# Mutating a minibinder against a methionyl-tRNA formyltransferase-like protein

The target is a methionyl-tRNA formyltransferase-like protein from the Rhizobium/Agrobacterium group.

Target sequence: MEQLDEIIRSATGAIGPEYFQLPVAGRDPSLYERVYCYELYHQMRSRWPETHLSLSGEIPKRGHEITMAKFDNAVVPDFLIHEPGNMDHNHAILEIKSSQATAFGIRKDFATLDQFCVQVGYQRAIYLFYGGVIDLDLVRKLAAQRPIQACIEIWLHSEPGAEANFIEAVGPY

Starting binder: MKKEDFELSEELREKLIELLMKYFSGWKVSRETAEEFLDSYVEEYRNGKSEFPDPEEFLEYLEENTQ

Structure prediction before any mutation:
């Protein structure tokens, strides 16, 4: 939905600097990314229009029910945009990653985004990086190493006070 | 010895490759591709860019997230 792009832009523009937590080496990056994700969820929810589509933030404790029967691993997307109880209206999935991402983290997120589009039926896959400049050459390289069948939109939220913007799409290959 | 010189034992390497193939089974990752993924992790670990404190924590993560 066209409104989703505007919601993402305005919501990210409202995220304060205290929520731009960047990973520390040797520590689980999800601990830092979760701070950004919770604030993004709040800002998107506060702007969410009257619609049949729900914005769901996934809390890890119950993510297993979505992926356990279809995948060999537990896959927990950061946000789902869908009509609850209607598999035909799976609109978008979002994964959030700091710009400090590792190859394993990016590959994991590509796998999640691709599988939800191809196997669950989500119409859009959005990969939102926050915190500085992304290494686009790395992102393109990692995407090309995978049999990605979905079109994955790369978005960047470079700094607090700025809005996130679409950069480019990767896939299908 | 420092992370720059780190090498996986052969036993740990084989186990991680097997788990990576299971972790990415939805993409039907070949053994060769899983070896490439593992080599990427080792290189990042040597350079202090790993999200796991050590390879044993990476192993535990993969075990917890595969069947």
């Amino acid at each position: 939905m066209e409104q989703l792009d505007e919601i993402i832009r305005s919501a990210t523009g409202a995220i304060g600097p205290e929520y731009f937590q960047l990973p520390v080496a040797g520590r689980d990056p999800s601990l830092y990314e979760r701070v950004y994700c919770y604030e993004l969820y709040h800002q998107m929810r506060s702007r969410w229009p009257e619609t049949h589509l729900s914005l769901s933030g996934e809390i890890p404790k119950r993510g297993h029910e979505i992926t356990m029967a279809k995948f060999d691993n537990a896959v927990v997307p950061d946000f789902l945009i869908h009509e609850p109880g209607n598999m035909d209206h799976n609109h978008a999935i979002l994964e959030i990653k700091s710009s400090q991402a590792t190859a394993f983290g990016i590959r994991k997120d590509f796998a999640t985004l691709d599988q939800f589009c191809v196997q669950v039926g989500y119409q859009r896959a959005i990969y939102l990086f926050y915190g500085g400049v992304i290494d686009l050459d790395l992102v393109r390289k990692l995407a090309a190493q995978r049999p990605i069948q979905a079109c994955i939109e790369i978005w960047l939220h470079s700094e607090p006070g700025a809005e996130a913007n679409f950069i480019e799409a990767v896939g299908p290959y | 010895m420092k992370k720059e010189d780190f090498e996986l034992s052969e036993e740990l390497r084989e186990k991680l490759i097997e788990l990576l193939m299971k972790y990415f089974s939805g993409w039907k990752v070949s053994r060769e591709t899983a070896e490439e993924f593992l080599d990427s992790y080792v290189e990042e670990y040597r350079n202090g860019k790993s999200e796991f404190p050590d390879p044993e924590e990476f192993l535990e993560y993969l075990e917890e997230n595969t069947q």

Every structure and binding effect described here is computed rather than measured.

## Step 1: L20Q, F24Y, E51V

Carrying L20Q, F24Y and E51V, the binder is predicted to bind far worse than the starting design, which remains the incumbent. Originally, Leu20 grazes target Phe104, Phe24 packs against target Phe104, Arg107, Lys108 and Ala111, and Glu51 hydrogen-bonds to target Thr102. The variant cannot be placed reliably. Added polarity near Phe104 or the missing carboxylate could be responsible.

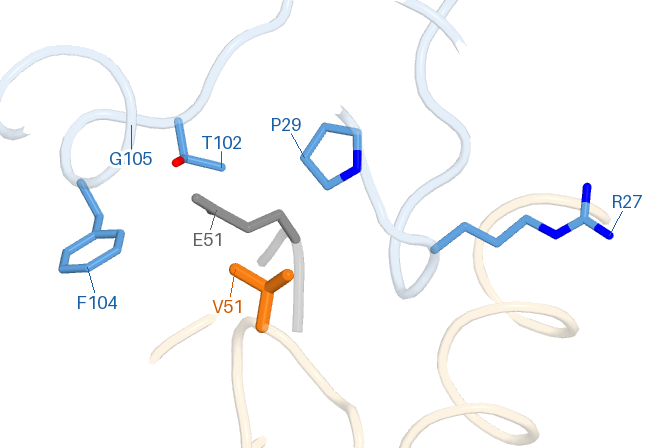
E51V near target Pro29, Thr102 and Phe104, with the old side chain gray, the new one orange and target residues blue. In every panel, a dashed line is a polar contact in that particular model; some don't hold up in repeat predictions, and the text doesn't count them.

## Step 2: E44F, N65M, Q67N

With E44F, N65M and Q67N in place, predicted engagement is far weaker than the incumbent's. Glu44 hydrogen-bonds to the backbone of target Ala103, while Asn65 and Gln67 only brush the target. No dependable complex emerges, possibly because a phenylalanine side chain cannot make that bond.

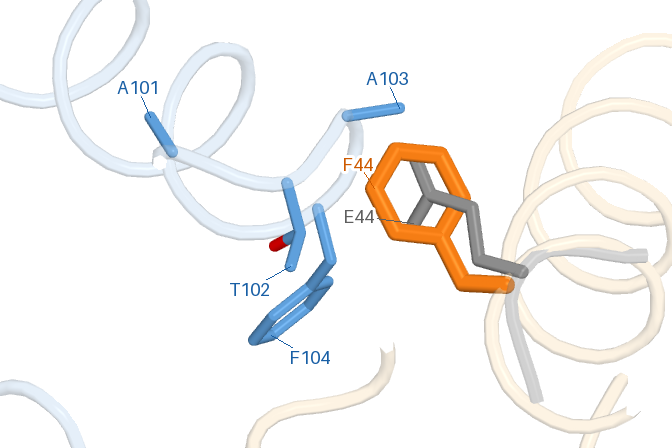
E44F, overlaid on the incumbent's pose, beside target Thr102 and Ala103.

## Step 3: G26I, F37Y

Judged against the incumbent, G26I and F37Y confer greatly diminished predicted binding. Binder Gly26 skims target Gln115 and Gln119, and Phe37 rests against target Arg107 and Arg146. The variant's placement is uncertain, and these contacts do not explain the loss.

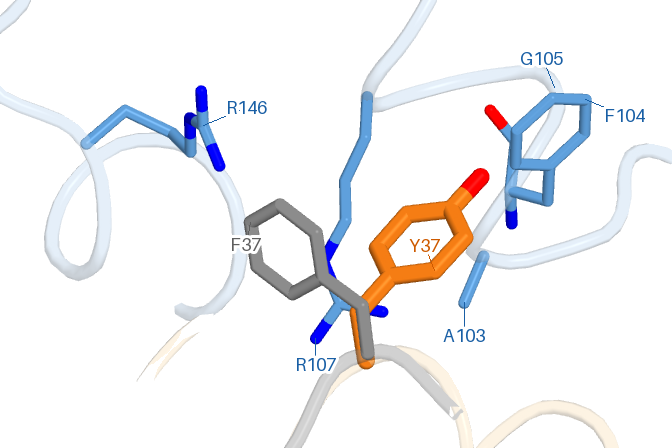
F37Y, superimposed on the incumbent's pose, near target Arg107 and Arg146.

## Step 4: Y23M, F37N

Carrying Y23M and F37N, the binder is severely impaired in modelled binding relative to the incumbent. Tyr23 lies against target Phe104 and Lys108, and Phe37 against the two target arginines. Removing both rings plausibly costs too much packing surface, though no trustworthy structure confirms this.

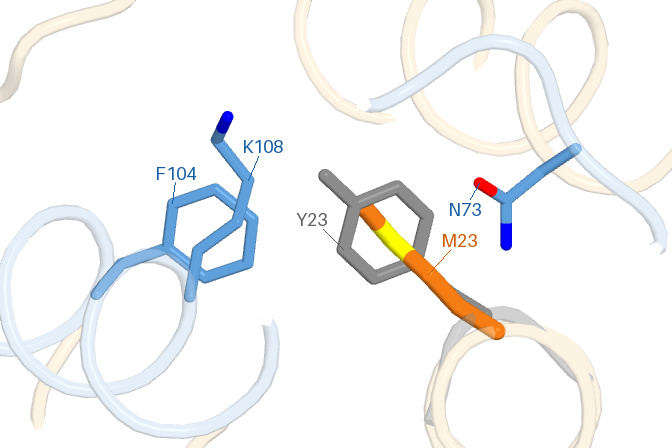
Y23M with target Asn73, Phe104 and Lys108.

## Step 5: S25G

With S25G in place, the target is predicted to be engaged far worse than by the incumbent, with no clear binding arrangement. Ser25 hydrogen-bonds to target Asp72. Glycine removes the hydroxyl and tends to loosen helices, so either effect could account for this single mutation's cost.

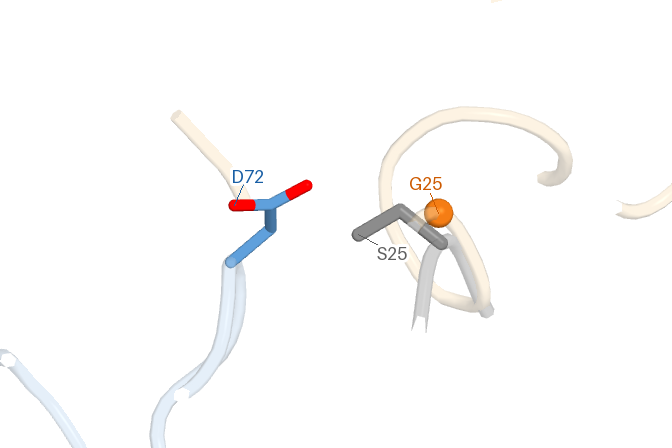
S25G, laid over the incumbent's pose, beside target Asp72.

## Step 6: F37Y

Judged against the incumbent, F37Y alone confers greatly improved predicted binding, and it is carried forward. In the binder's second helix, the ring still rests on target Arg107, while packing against target Arg146 gives way to a hydrogen bond. Tyrosine probably suits this site because it keeps the aromatic face and adds an oxygen that can accept a bond from arginine.

Other contacts shift too. Binder Gly48 replaces Ser50 as the backbone partner of target Gly26, Lys22 meets target Asp72, and Tyr23 trades target Phe104 for Val75. Step 3 included this same mutation, so a losing combination can conceal a useful change.

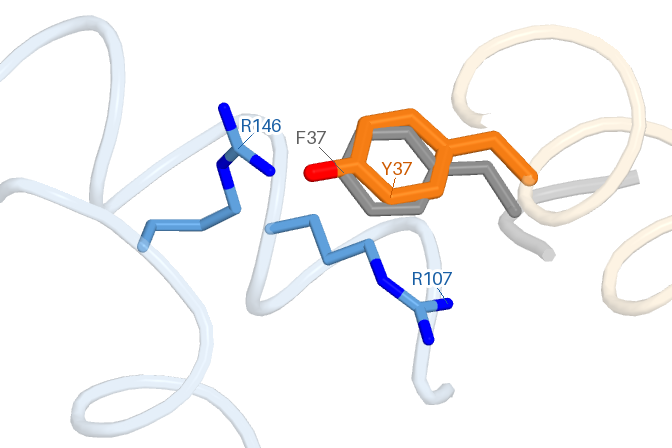
F37Y with target Arg107 and Arg146.

## Step 7: F24H, S40W

Carrying F24H and S40W, the binder falls far below the new incumbent in predicted binding. Phe24 sits against target Phe104 and its helical neighbours, and Ser40 hydrogen-bonds to target Arg107. The variant finds no convincing fit: histidine may be too polar, or tryptophan too bulky.

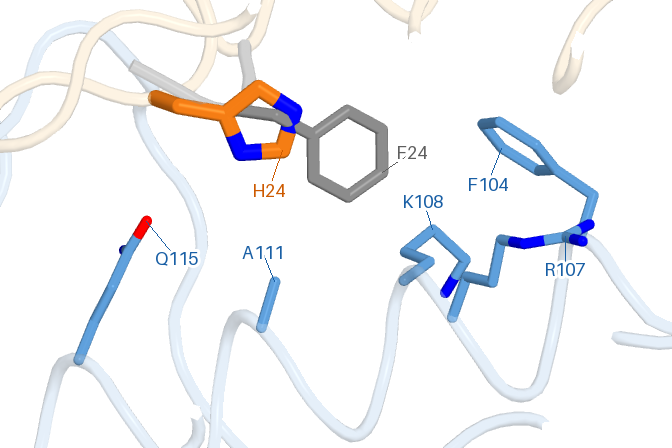
F24H, overlaid on the incumbent's pose, among target Phe104, Arg107, Lys108 and Ala111.

## Step 8: E44L, Y61I

With E44L and Y61I in place, computed engagement is much poorer than the incumbent's, and the binder's position is unresolved. Leucine cannot reproduce Glu44's hydrogen bond to target Ala103, and isoleucine may not reach target Lys108 as Tyr61 does. Either could matter.

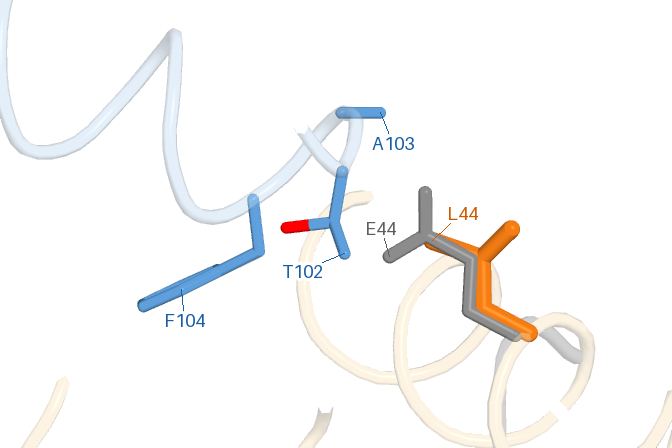
E44L, superimposed on the incumbent's pose, near target Thr102, Ala103 and Phe104.

## Step 9: K49Y, S50M

Judged against the incumbent, K49Y and S50M confer sharply reduced predicted binding, without a reliable complex. These binder loop residues touch the target only lightly, around Thr102, so their contacts leave the size of the drop unexplained.

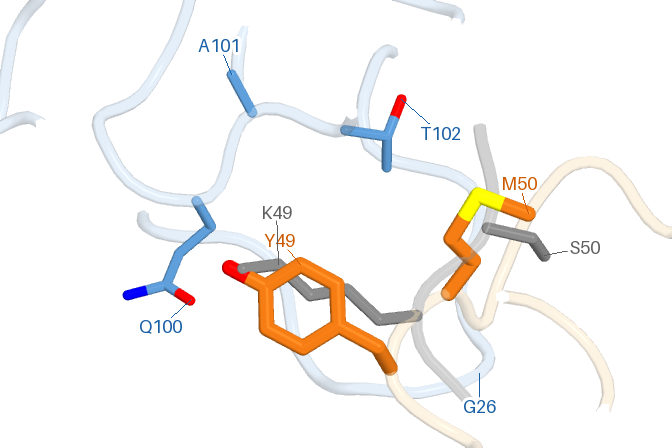
K49Y and S50M, laid over the incumbent's pose, near target Gly26, Gln100, Ala101 and Thr102.

## Step 10: Y23I, F52V

Carrying Y23I and F52V, the binder is expected to bind far more weakly than the incumbent. Tyr23 lies against target Asn73, Val75 and Lys108, and Phe52 against target Phe104. The new contacts are uncertain, but smaller, branched side chains may leave gaps where the rings sit.

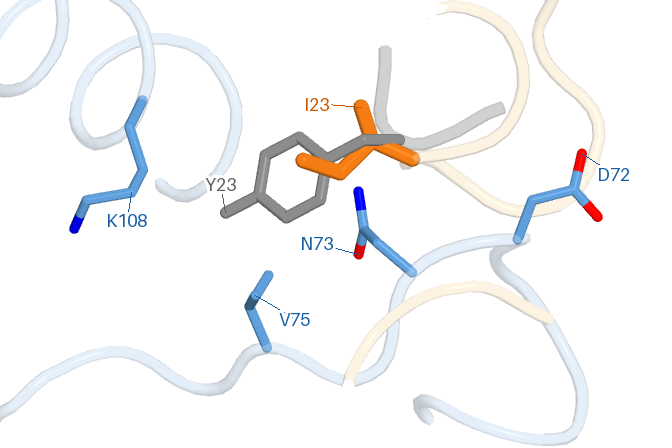
Y23I, overlaid on the incumbent's pose, with target Asn73, Val75 and Lys108.

## Step 11: E44V, E51H, F58M

With E44V, E51H and F58M in place, modelled engagement is far worse than the incumbent's, and no settled orientation appears. The mutations put several contacts at risk: Glu44's bond to target Ala103, Glu51's salt bridge with target Lys97, and Phe58's packing against target Phe104. Their effects cannot be separated.

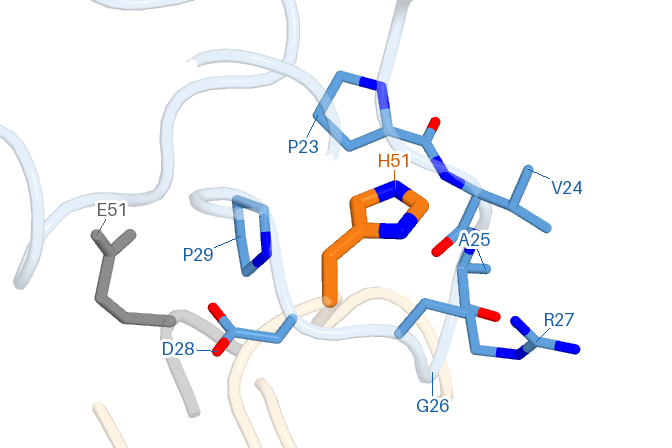
E51H, superimposed on the incumbent's pose, with target residues Pro23 through Pro29.

## Step 12: K3R, V29I

Judged against the incumbent, K3R and V29I confer improved predicted binding, and both are kept alongside F37Y. Both are conservative changes in binder loops. Before and after, residue 3 only grazes target Gly26, and residue 29 target Arg146. Meanwhile, Lys22 loses its packing against target Asp72, and Trp27 a backbone hydrogen bond to target Arg146. The contacts do not account for the gain.

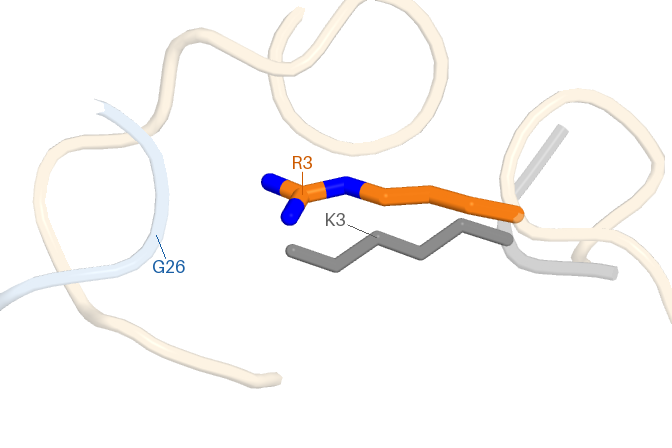
K3R beside target Gly26.

## Step 13: S40L

Carrying S40L, the binder is heavily impaired in predicted binding relative to the incumbent and cannot be positioned with confidence. Ser40, in the second helix, now only skims target Ala103 and Arg107. Together with the tryptophan in step 7, this suggests little room for a large hydrophobic side chain.

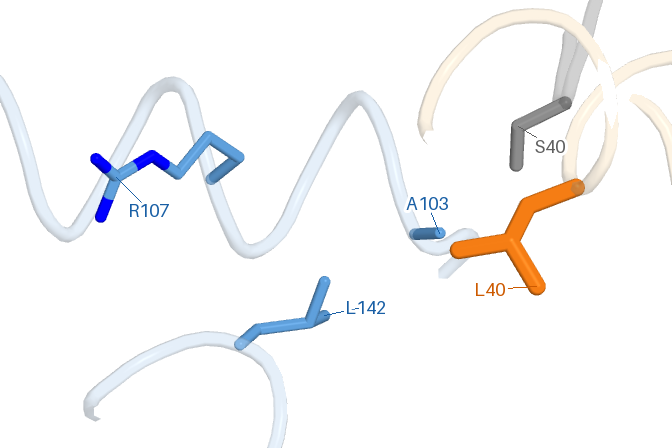
S40L with target Ala103, Arg107 and Leu142.

## Step 14: Y23F, G26I, T66I

With Y23F, G26I and T66I in place, the target is predicted to be engaged better than by the incumbent, and all three are retained. Phe23 keeps tyrosine's contacts with target Asn73, Val75 and Lys108 and adds target Phe104, which binder Tyr61 and Leu62 also regain. Ile26 supplies a side chain that packs against target Asp114 and Gln115. Ile66, like threonine, merely brushes target Asp72 and Asn73.

Fuller packing along the binder's first helix is a plausible cause, though no mutation is isolated. Ile26 and Tyr37, which fare badly together in step 3, now coexist, so their effect appears to depend on the remaining sequence.

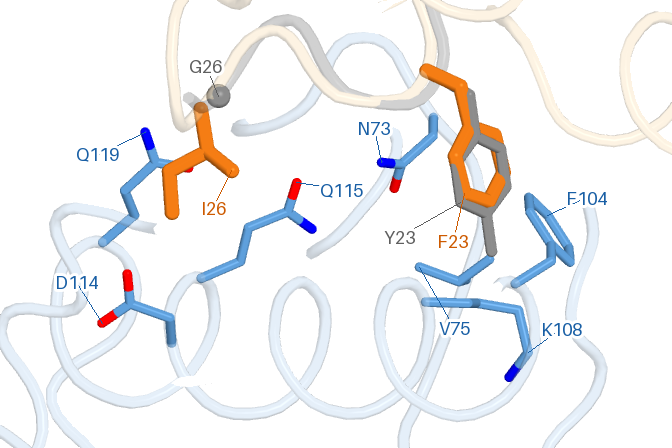
Y23F and G26I with target Asn73, Val75, Phe104, Lys108, Asp114 and Gln115.

## Step 15: I26Y

Judged against the incumbent, I26Y confers essentially no change in predicted binding, so Ile26 stays. Tyrosine preserves isoleucine's packing, reaches target Gln119 and hydrogen-bonds to target Asp114. However, Trp27 loses its own bond to Asp114 and its packing against target Ile148, and Tyr37 loses its bond to target Arg146. Gains and losses seem to cancel.

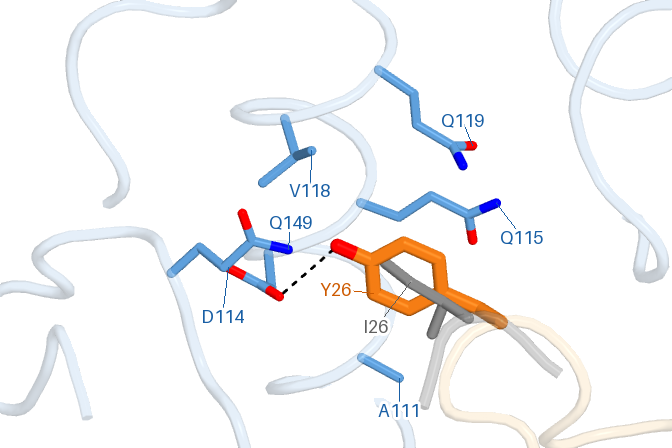
I26Y near target Asp114, Gln115 and Gln119.

## Step 16: F24L, F58N, E64K

Carrying F24L, F58N and E64K, the binder is far weaker than the incumbent in computed binding, with no credible bound structure. Phe24 and Phe58 both press on target Phe104, whereas Glu64 has no consistent target contact, making the lost rings the likelier cause.

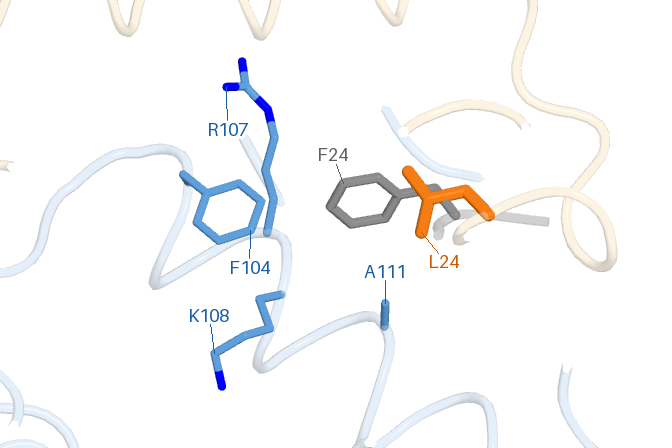
F24L, overlaid on the incumbent's pose, among target Phe104, Arg107, Lys108 and Ala111.

## What the predictions favor

The best design comes from step 14. It carries K3R, Y23F, G26I, V29I, F37Y and T66I, has a confidently modelled interface, and is predicted to bind far better than the start.

Final binder: MKREDFELSEELREKLIELLMKFFSIWKISRETAEEYLDSYVEEYRNGKSEFPDPEEFLEYLEENIQ

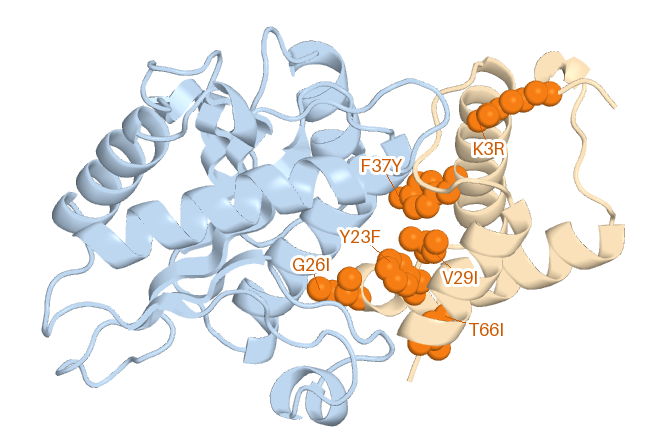
The final complex, with the target pale blue, the binder pale orange and side chains that differ from the start as orange spheres.

The predictions favor a hydrophobic, largely aromatic cluster around target Phe104, formed by binder Leu20, Phe23, Phe24, Phe52, Phe58, Tyr61 and Leu62. They also favor rings that both pack and hydrogen-bond: Trp27, bonded to target Asp114, and Tyr37, the clearest single gain, bonded to target Arg146. In the final background, binder position 26 accepts isoleucine or tyrosine.

The favored polar side chains have specific partners: Ser25 with target Asp72, Glu44 with the backbone of target Ala103, and Glu51 with target Lys97 and Thr102.

The clearest things to avoid are glycine at binder position 25 and hydrophobic bulk at 40. The predictions also disfavor replacing the cluster's rings with smaller side chains, removing the carboxylates at 44 and 51, or enlarging loop residues 49 and 50, although that evidence comes only from combined mutations.